# A nanobody against a bacterial YCII-related domain

The target is a bacterial protein containing a YCII-related domain, and the binder is a nanobody of 123 residues.

Target sequence: MKYFIVEGILKKQEKVDESIMKEHMAYTQKAMDTGLILMSGLKADMSGGIFVIKSESIEKLMEYLSSEPFKVSGIQDYKVIEFSAHYFNQSPSKWFDN

Starting nanobody: QVQLVESGGGLAQAGGSLRLSCAASGRTSSIDLSAWFRQPPGKEREFVAAGYRDDGNTYYADSVKGRFTISRDNAKNTVYLQMNSLKPEDTAVYYCAASLLSSRWAVAAFLYWGQGTQVTVSS

Here is the predicted structure of the unmutated complex.
Amino acid sequence: MKYFIVEGILKKQEKVDESIMKEHMAYTQKAMDTGLILMSGLKADMSGGIFVIKSESIEKLMEYLSSEPFKVSGIQDYKVIEFSAHYFNQSPSKWFDN
Amino acid sequence: QVQLVESGGGLAQAGGSLRLSCAASGRTSSIDLSAWFRQPPGKEREFVAAGYRDDGNTYYADSVKGRFTISRDNAKNTVYLQMNSLKPEDTAVYYCAASLLSSRWAVAAFLYWGQGTQVTVSS
Repeated sequence: MKYFIVEGILKKQEKVDESIMKEHMAYTQKAMDTGLILMSGLKADMSGGIFVIKSESIEKLMEYLSSEPFKVSGIQDYKVIEFSAHYFNQSPSKWFDN
Repeated sequence: QVQLVESGGGLAQAGGSLRLSCAASGRTSSIDLSAWFRQPPGKEREFVAAGYRDDGNTYYADSVKGRFTISRDNAKNTVYLQMNSLKPEDTAVYYCAASLLSSRWAVAAFLYWGQGTQVTVSS
């Protein structure tokens, strides 16, 4: 299993409507529910999101991202950084909890 | 559906202040992120400020940090942008935007937008 940071780069905000938003949320929620996404959030300048995700390979990850509704519609592109996971703190929700 | 209506724009002198308001109506209880964007004449729309409903975190574009403050009144479903130390470069149409639950799924897309309010800063 390999680990990645995925950066979403928002391109065509004007194409977003309720339908495509719902599809995007369902697509990413499935990865969250199956335990592939560790955490997610938004870039501070609101230019896109960030995921920390695992996959069997970069090829499988790119296949997953290529079918993502925002990517398919030209709304958002993705960049990927592979990393090795070595040192851990408590769970992400507790780590970010104030 | 959520509707957003901006108000408070107008003419200001350099060094002056304005306060913009963004009143939300409709299904407002599901809004988790509110933001201000602006479009200067002849330029693309750019991020100004954002605020999360639940944790109170705020974020600002570098060009407005220290001069502008985003805040909210949840009882009135209204988001504010206090603009101090105004500069001619702040001249733009200011748009209020809102996103539903987007912080939970890393969705930086704003589904709802206001019509915009003109801010003009003269020297």

The site spans helical residues of the target (including M21, H24, M25, Q29 and F70), strand residues (L10 and S40 to L42), and loops around V16 and M46. Nanobody numbering is sequential, not by an antibody scheme.

Every structure and every effect on binding described here is a computed prediction rather than a measurement. Each design is made from, and compared with, the best so far, called the reference.

## Y112F

Y112F, in CDR3, brings a predicted gain in complex formation. The tyrosine only grazes target E18, and phenylalanine makes no steady contact. Elsewhere, binder F37 gains target Q13 and binder W113 gains E14 and K15, while binder F110 loses its backbone hydrogen bond to Q13 and L111 leaves target D17. The benefit may therefore be indirect. This design becomes the reference.

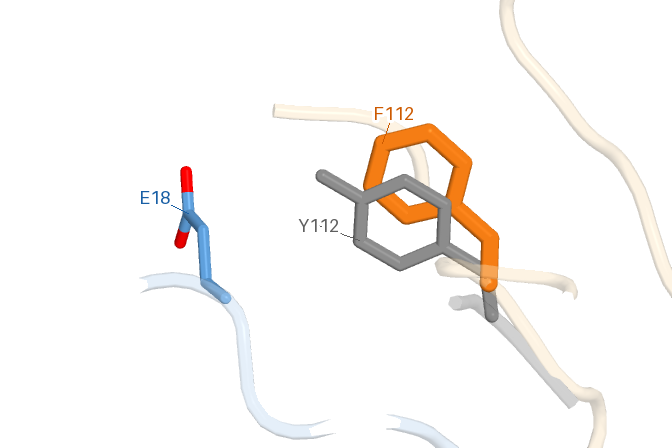
Y112F beside target E18, with the old side chain gray, the new one orange and target residues blue. Dashes in these pictures mark polar contacts in a single prediction; a bond that most other predictions lack is treated as absent in the text.

## A108H

A108H, in CDR3, probably costs affinity, according to the model. Alanine rests against target M46 and G48, whereas histidine only brushes L10, L42 and G49. Binder Y52, V107 and A109 also lose contacts, suggesting that the ring is too bulky to let the loop settle. A108 stays.

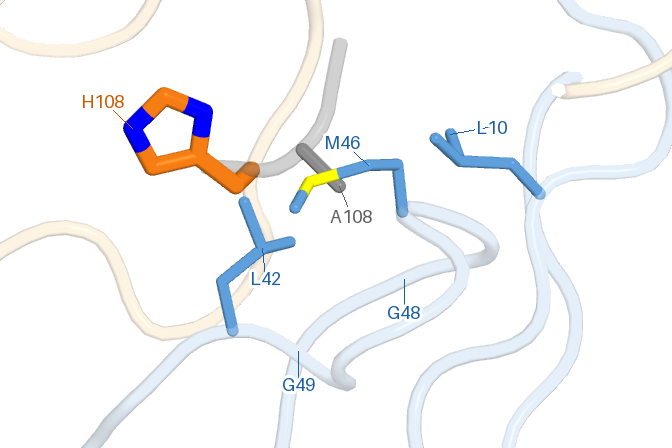
A108H with target L10, L42, M46, G48 and G49.

## A50F, Y59V and W105L

According to the prediction, A50F and Y59V in CDR2, with W105L in CDR3, make the binder worse at holding the target. F50 adds target L42 to its M46 contact, and V59 keeps A44. L105 trades tryptophan's packing and hydrogen bond with target Q29 for T28 and I37. Binder L33 and Y52 lose M46, perhaps crowded out. No single substitution can be blamed, and none is kept.

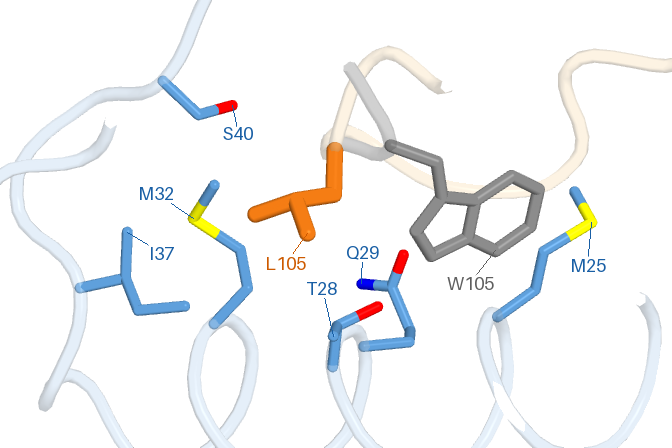
W105L with target M25, T28, Q29, M32, I37 and S40.

## W105F

Once W105F is made, the modelled interaction is strengthened. Phenylalanine gives up the hydrogen bond to target Q29 but still lies against that residue, and adds M25. The smaller ring may fit this helix better, and the bond appears dispensable. This design becomes the reference.

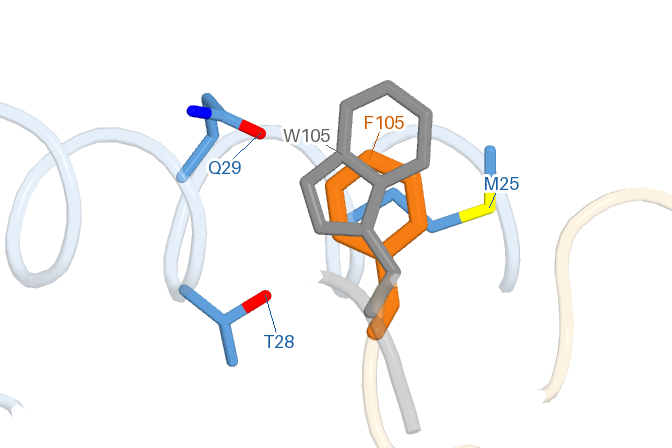
W105F with target M25, T28 and Q29.

## A106S

A106S, in CDR3, reduces predicted binding. Alanine sits against the target strand at S40 and G41; serine lies against H24 instead, and binder F105 loses target M25. In this setting the hydroxyl may shift the loop without finding a hydrogen-bond partner. The substitution is not kept.

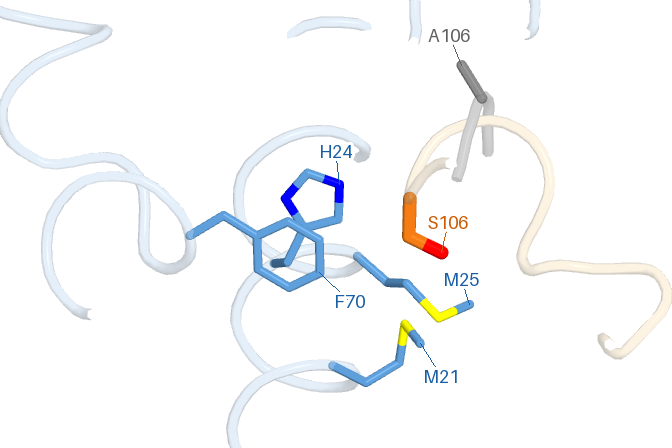
A106S with target M21, H24, M25 and F70, the old binder laid onto the new pose.

## S99N, F105R and A106S

With S99N, F105R and A106S together in CDR3, predicted engagement of the target intensifies. The new side chains touch only lightly: N99 at target M21, where serine had no steady contact; R105 at G41 and L42, leaving M25 and Q29; and S106 at H24 and S40 to L42, loosening alanine's packing.

The unchanged binder R104 now lies against target M25 and hydrogen-bonds to its backbone, while Y52 loses target L42. A rearranged loop may explain the gain, but no one substitution can claim it. All three enter the reference, including the serine that was unfavorable alone.

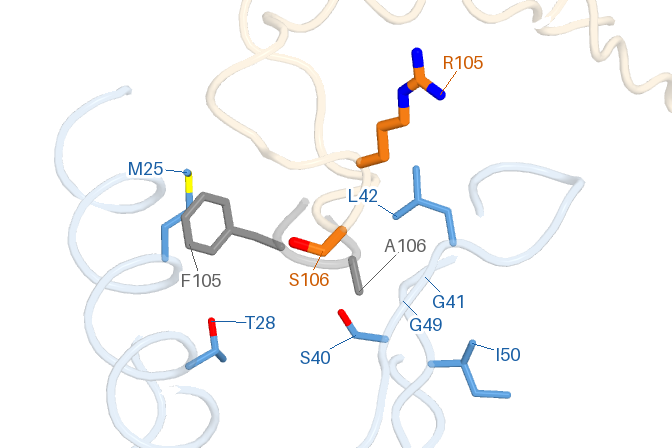
A106S and F105R with target M25, T28, S40, G41, L42, G49 and I50.

## L33F

L33F, in CDR1, brings a predicted loss in complex formation. Both side chains contact target M46, but binder F110 no longer does. The larger ring plausibly competes with F110 for space around the methionine. L33 stays.

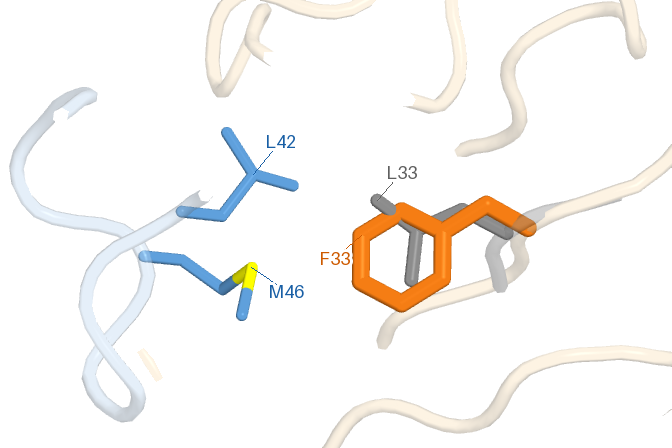
L33F with target L42 and M46.

## F110G

F110G, in CDR3, probably means a large loss of affinity in the model. Phenylalanine lies against target M46, and its backbone hydrogen-bonds to that of V16. The glycine design yields no reliable pose, so its contacts cannot be read. Losing the ring and freeing the backbone may remove an anchor. F110 stays.

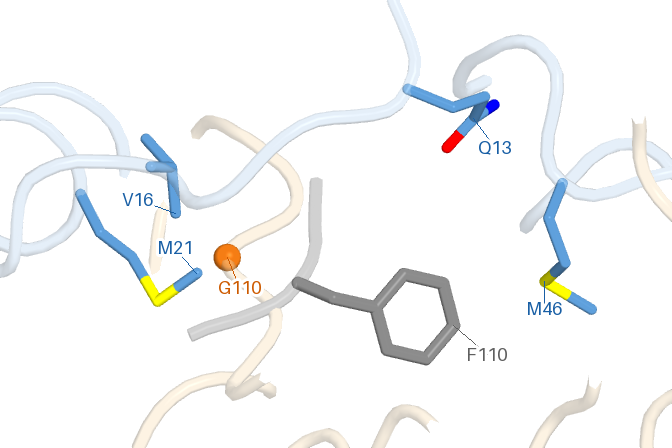
F110G with target Q13, V16, M21 and M46, the variant laid onto the earlier design's pose.

## L111N

L111N, in CDR3, is predicted to make the binder worse at holding the target. Leucine spans target V16, E18 and M21; asparagine keeps only M21. Binder R105 gains a hydrogen bond to target Q29, while R104 loses M25. A polar amide is probably a poor cover for this largely nonpolar patch. L111 stays.

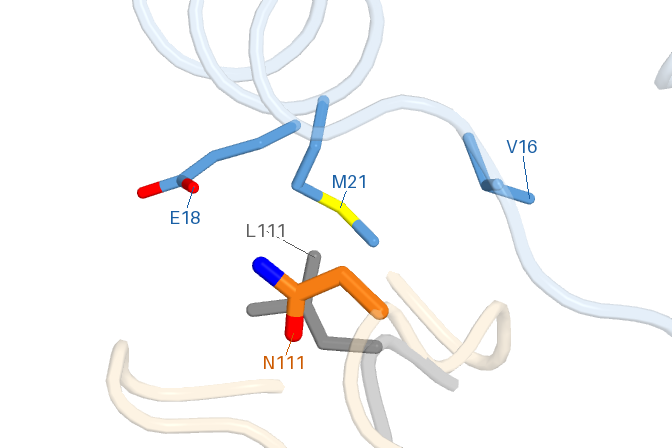
L111N with target V16, E18 and M21.

## F110L

Once F110L is made, the modelled interaction is undermined. Leucine loses both target M46 and the backbone bond to V16, and only skims M21. Binder F37 reaches M46, V107 trades target M21 for G49 and a backbone bond to H24, and R104 loses M25. Leucine is less damaging than glycine, but the position seems to need the ring's size or shape. F110 stays.

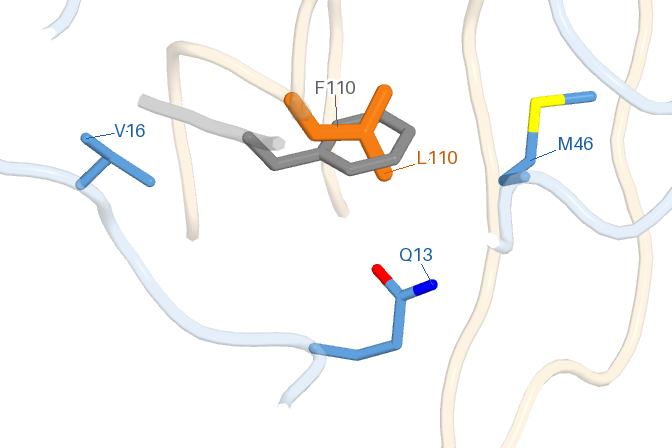
F110L with target Q13, V16 and M46.

## R104Y, R105L and L111I

Together in CDR3, R104Y, R105L and L111I sharply reduce predicted binding. Arginine 104 hydrogen-bonds to target Q29 and the M25 backbone; tyrosine instead lies against Q29 and M32, with a backbone bond to S40. L105 moves from the edge of target G41 and L42 to T28, while I111 keeps leucine's partners.

Binder Y59 gains target M46 and S106 gains L42, but L33 and F110 lose M46, and R45 loses Q13. Replacing both arginines may reposition the loop, though the causes cannot be separated. None is kept.

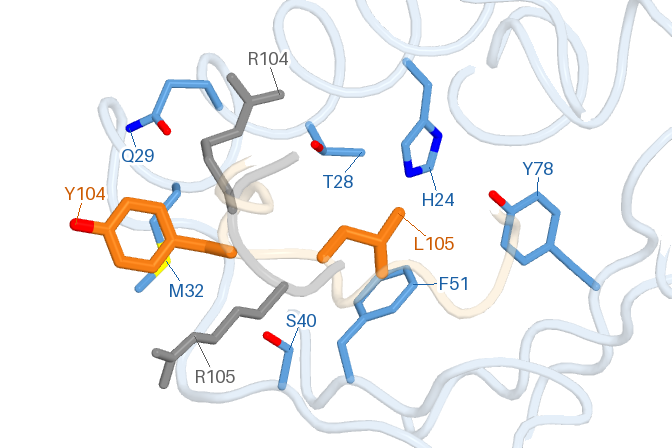
R104Y and R105L with target H24, T28, Q29, M32, S40, F51 and Y78, the old binder laid onto the new pose.

## A109Q

With A109Q, in CDR3, predicted engagement wanes steeply. Glutamine meets the same target residues as alanine, L10, V16 and F70, but binder F110 loses its backbone bond to V16 and R104 loses M25. A long polar side chain in this hydrophobic recess probably pushes the neighboring backbone away. A109 stays.

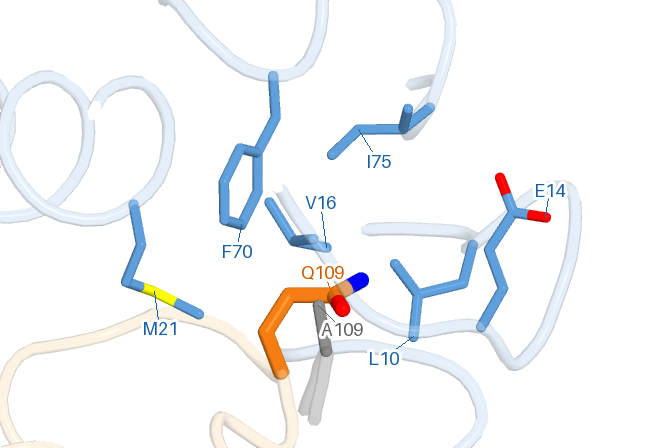
A109Q with target L10, E14, V16, M21, F70 and I75.

## A108G

A108G makes no real difference to predicted complex formation. Glycine replaces alanine's packing on target M46 and G48 with glancing contacts at L10, Q13, L42 and M46. Set beside histidine, this suggests that smallness matters more than the methyl group. Binder R104 loses M25 here too, so that loss alone is unlikely to explain earlier setbacks. The reference is unchanged.

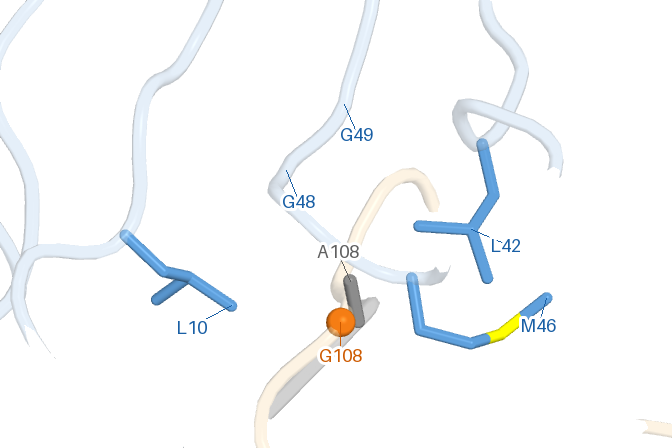
A108G with target L10, L42, M46, G48 and G49.

## S106A

For S106A, the computed affinity is probably much the same. Alanine keeps serine's light contacts with target H24 and S40 to L42, adding faint ones with G49 to F51. Binder R105 takes over target M25 from R104 and hydrogen-bonds to Q29. This reversal suggests that the earlier triple substitution owes its gain to S99N, F105R or both. S106 is retained.

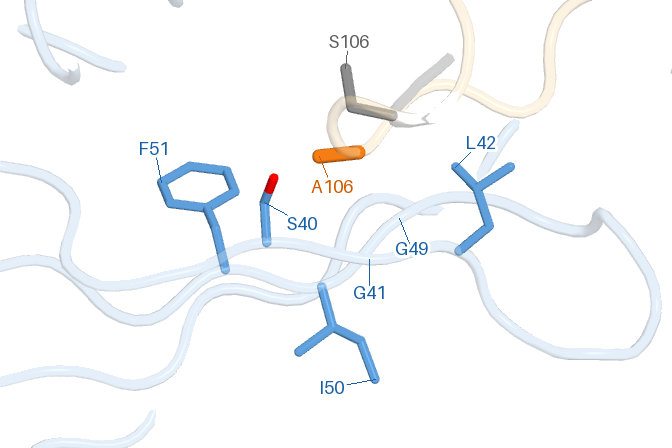
S106A with target S40, G41, L42, G49, I50 and F51.

## Y59H

According to the prediction, Y59H leaves the binder no better or worse at holding the target. Either ring rests on target A44, a contact that apparently does not require tyrosine. Y59 stays.

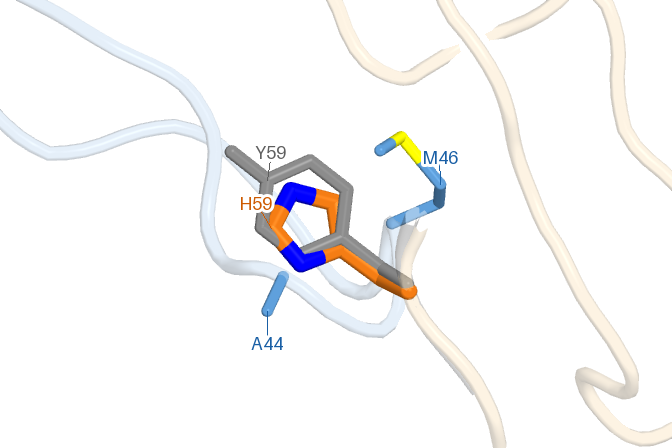
Y59H with target A44 and M46.

## A109G

Once A109G is made, the modelled interaction is about as strong as in the reference. Alanine's packing on target L10, V16 and F70 gives way to light contact with L10, V16 and M21. Binder A108 shifts from target M46 to L10, and R104 loses M25. The recess seems to tolerate a smaller residue far better than glutamine. A109 stays.

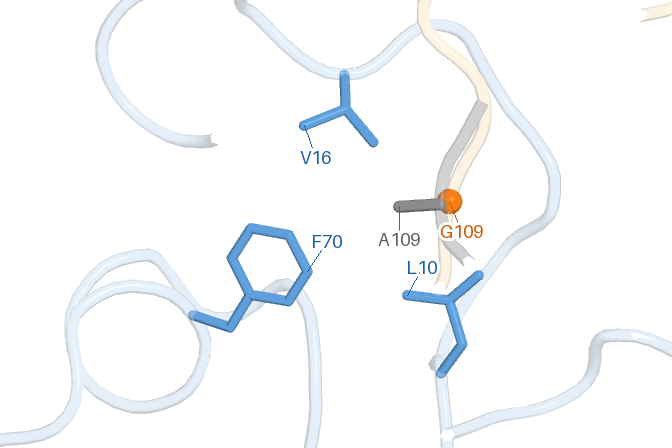
A109G with target L10, V16 and F70.

## The best design and what the target favors

The best design carries S99N, W105R, A106S and Y112F relative to the start. Its predicted binding is far better, and its interface is modelled with moderate confidence.

Final nanobody: QVQLVESGGGLAQAGGSLRLSCAASGRTSSIDLSAWFRQPPGKEREFVAAGYRDDGNTYYADSVKGRFTISRDNAKNTVYLQMNSLKPEDTAVYYCAANLLSSRRSVAAFLFWGQGTQVTVSS

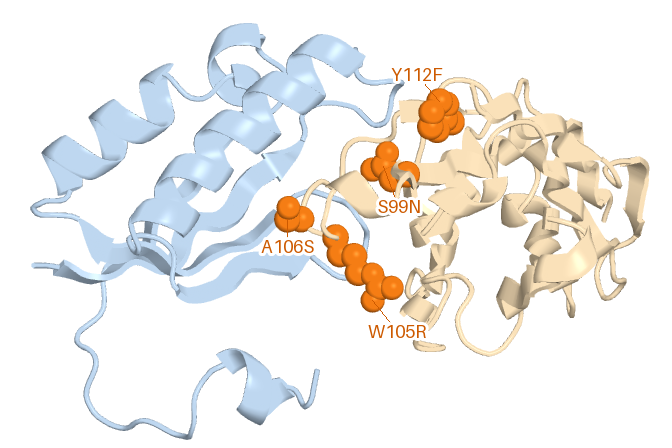
The final complex, target pale blue and binder pale orange, with side chains that differ from the start as orange spheres.

The predictions favor a close-fitting, largely hydrophobic CDR3. Binder 110 does best as phenylalanine, lying against target M46 with its backbone bonded to V16. Binder 111 favors a nonpolar side chain such as leucine across target V16, E18 and M21, and V107 covers M21 and F70. Positions 108 and 109 favor alanine or glycine.

Binder L33, F47, A50 and Y52 also surround target M46, while framework F37, R45 and W113 meet the target loop at Q13 to K15. Phenylalanine is preferred to tyrosine at binder 112. At the target's M25 and Q29, the best design presents R104 with R105 beside it, although their exact contacts vary. Binder 59 accepts tyrosine or histidine, and 106 accepts serine or alanine once N99 and R105 are present.

The predictions argue against added bulk at binder 33, 108 or 109, a smaller side chain at 110, and a polar one at 111. They also counsel caution in replacing both arginines together.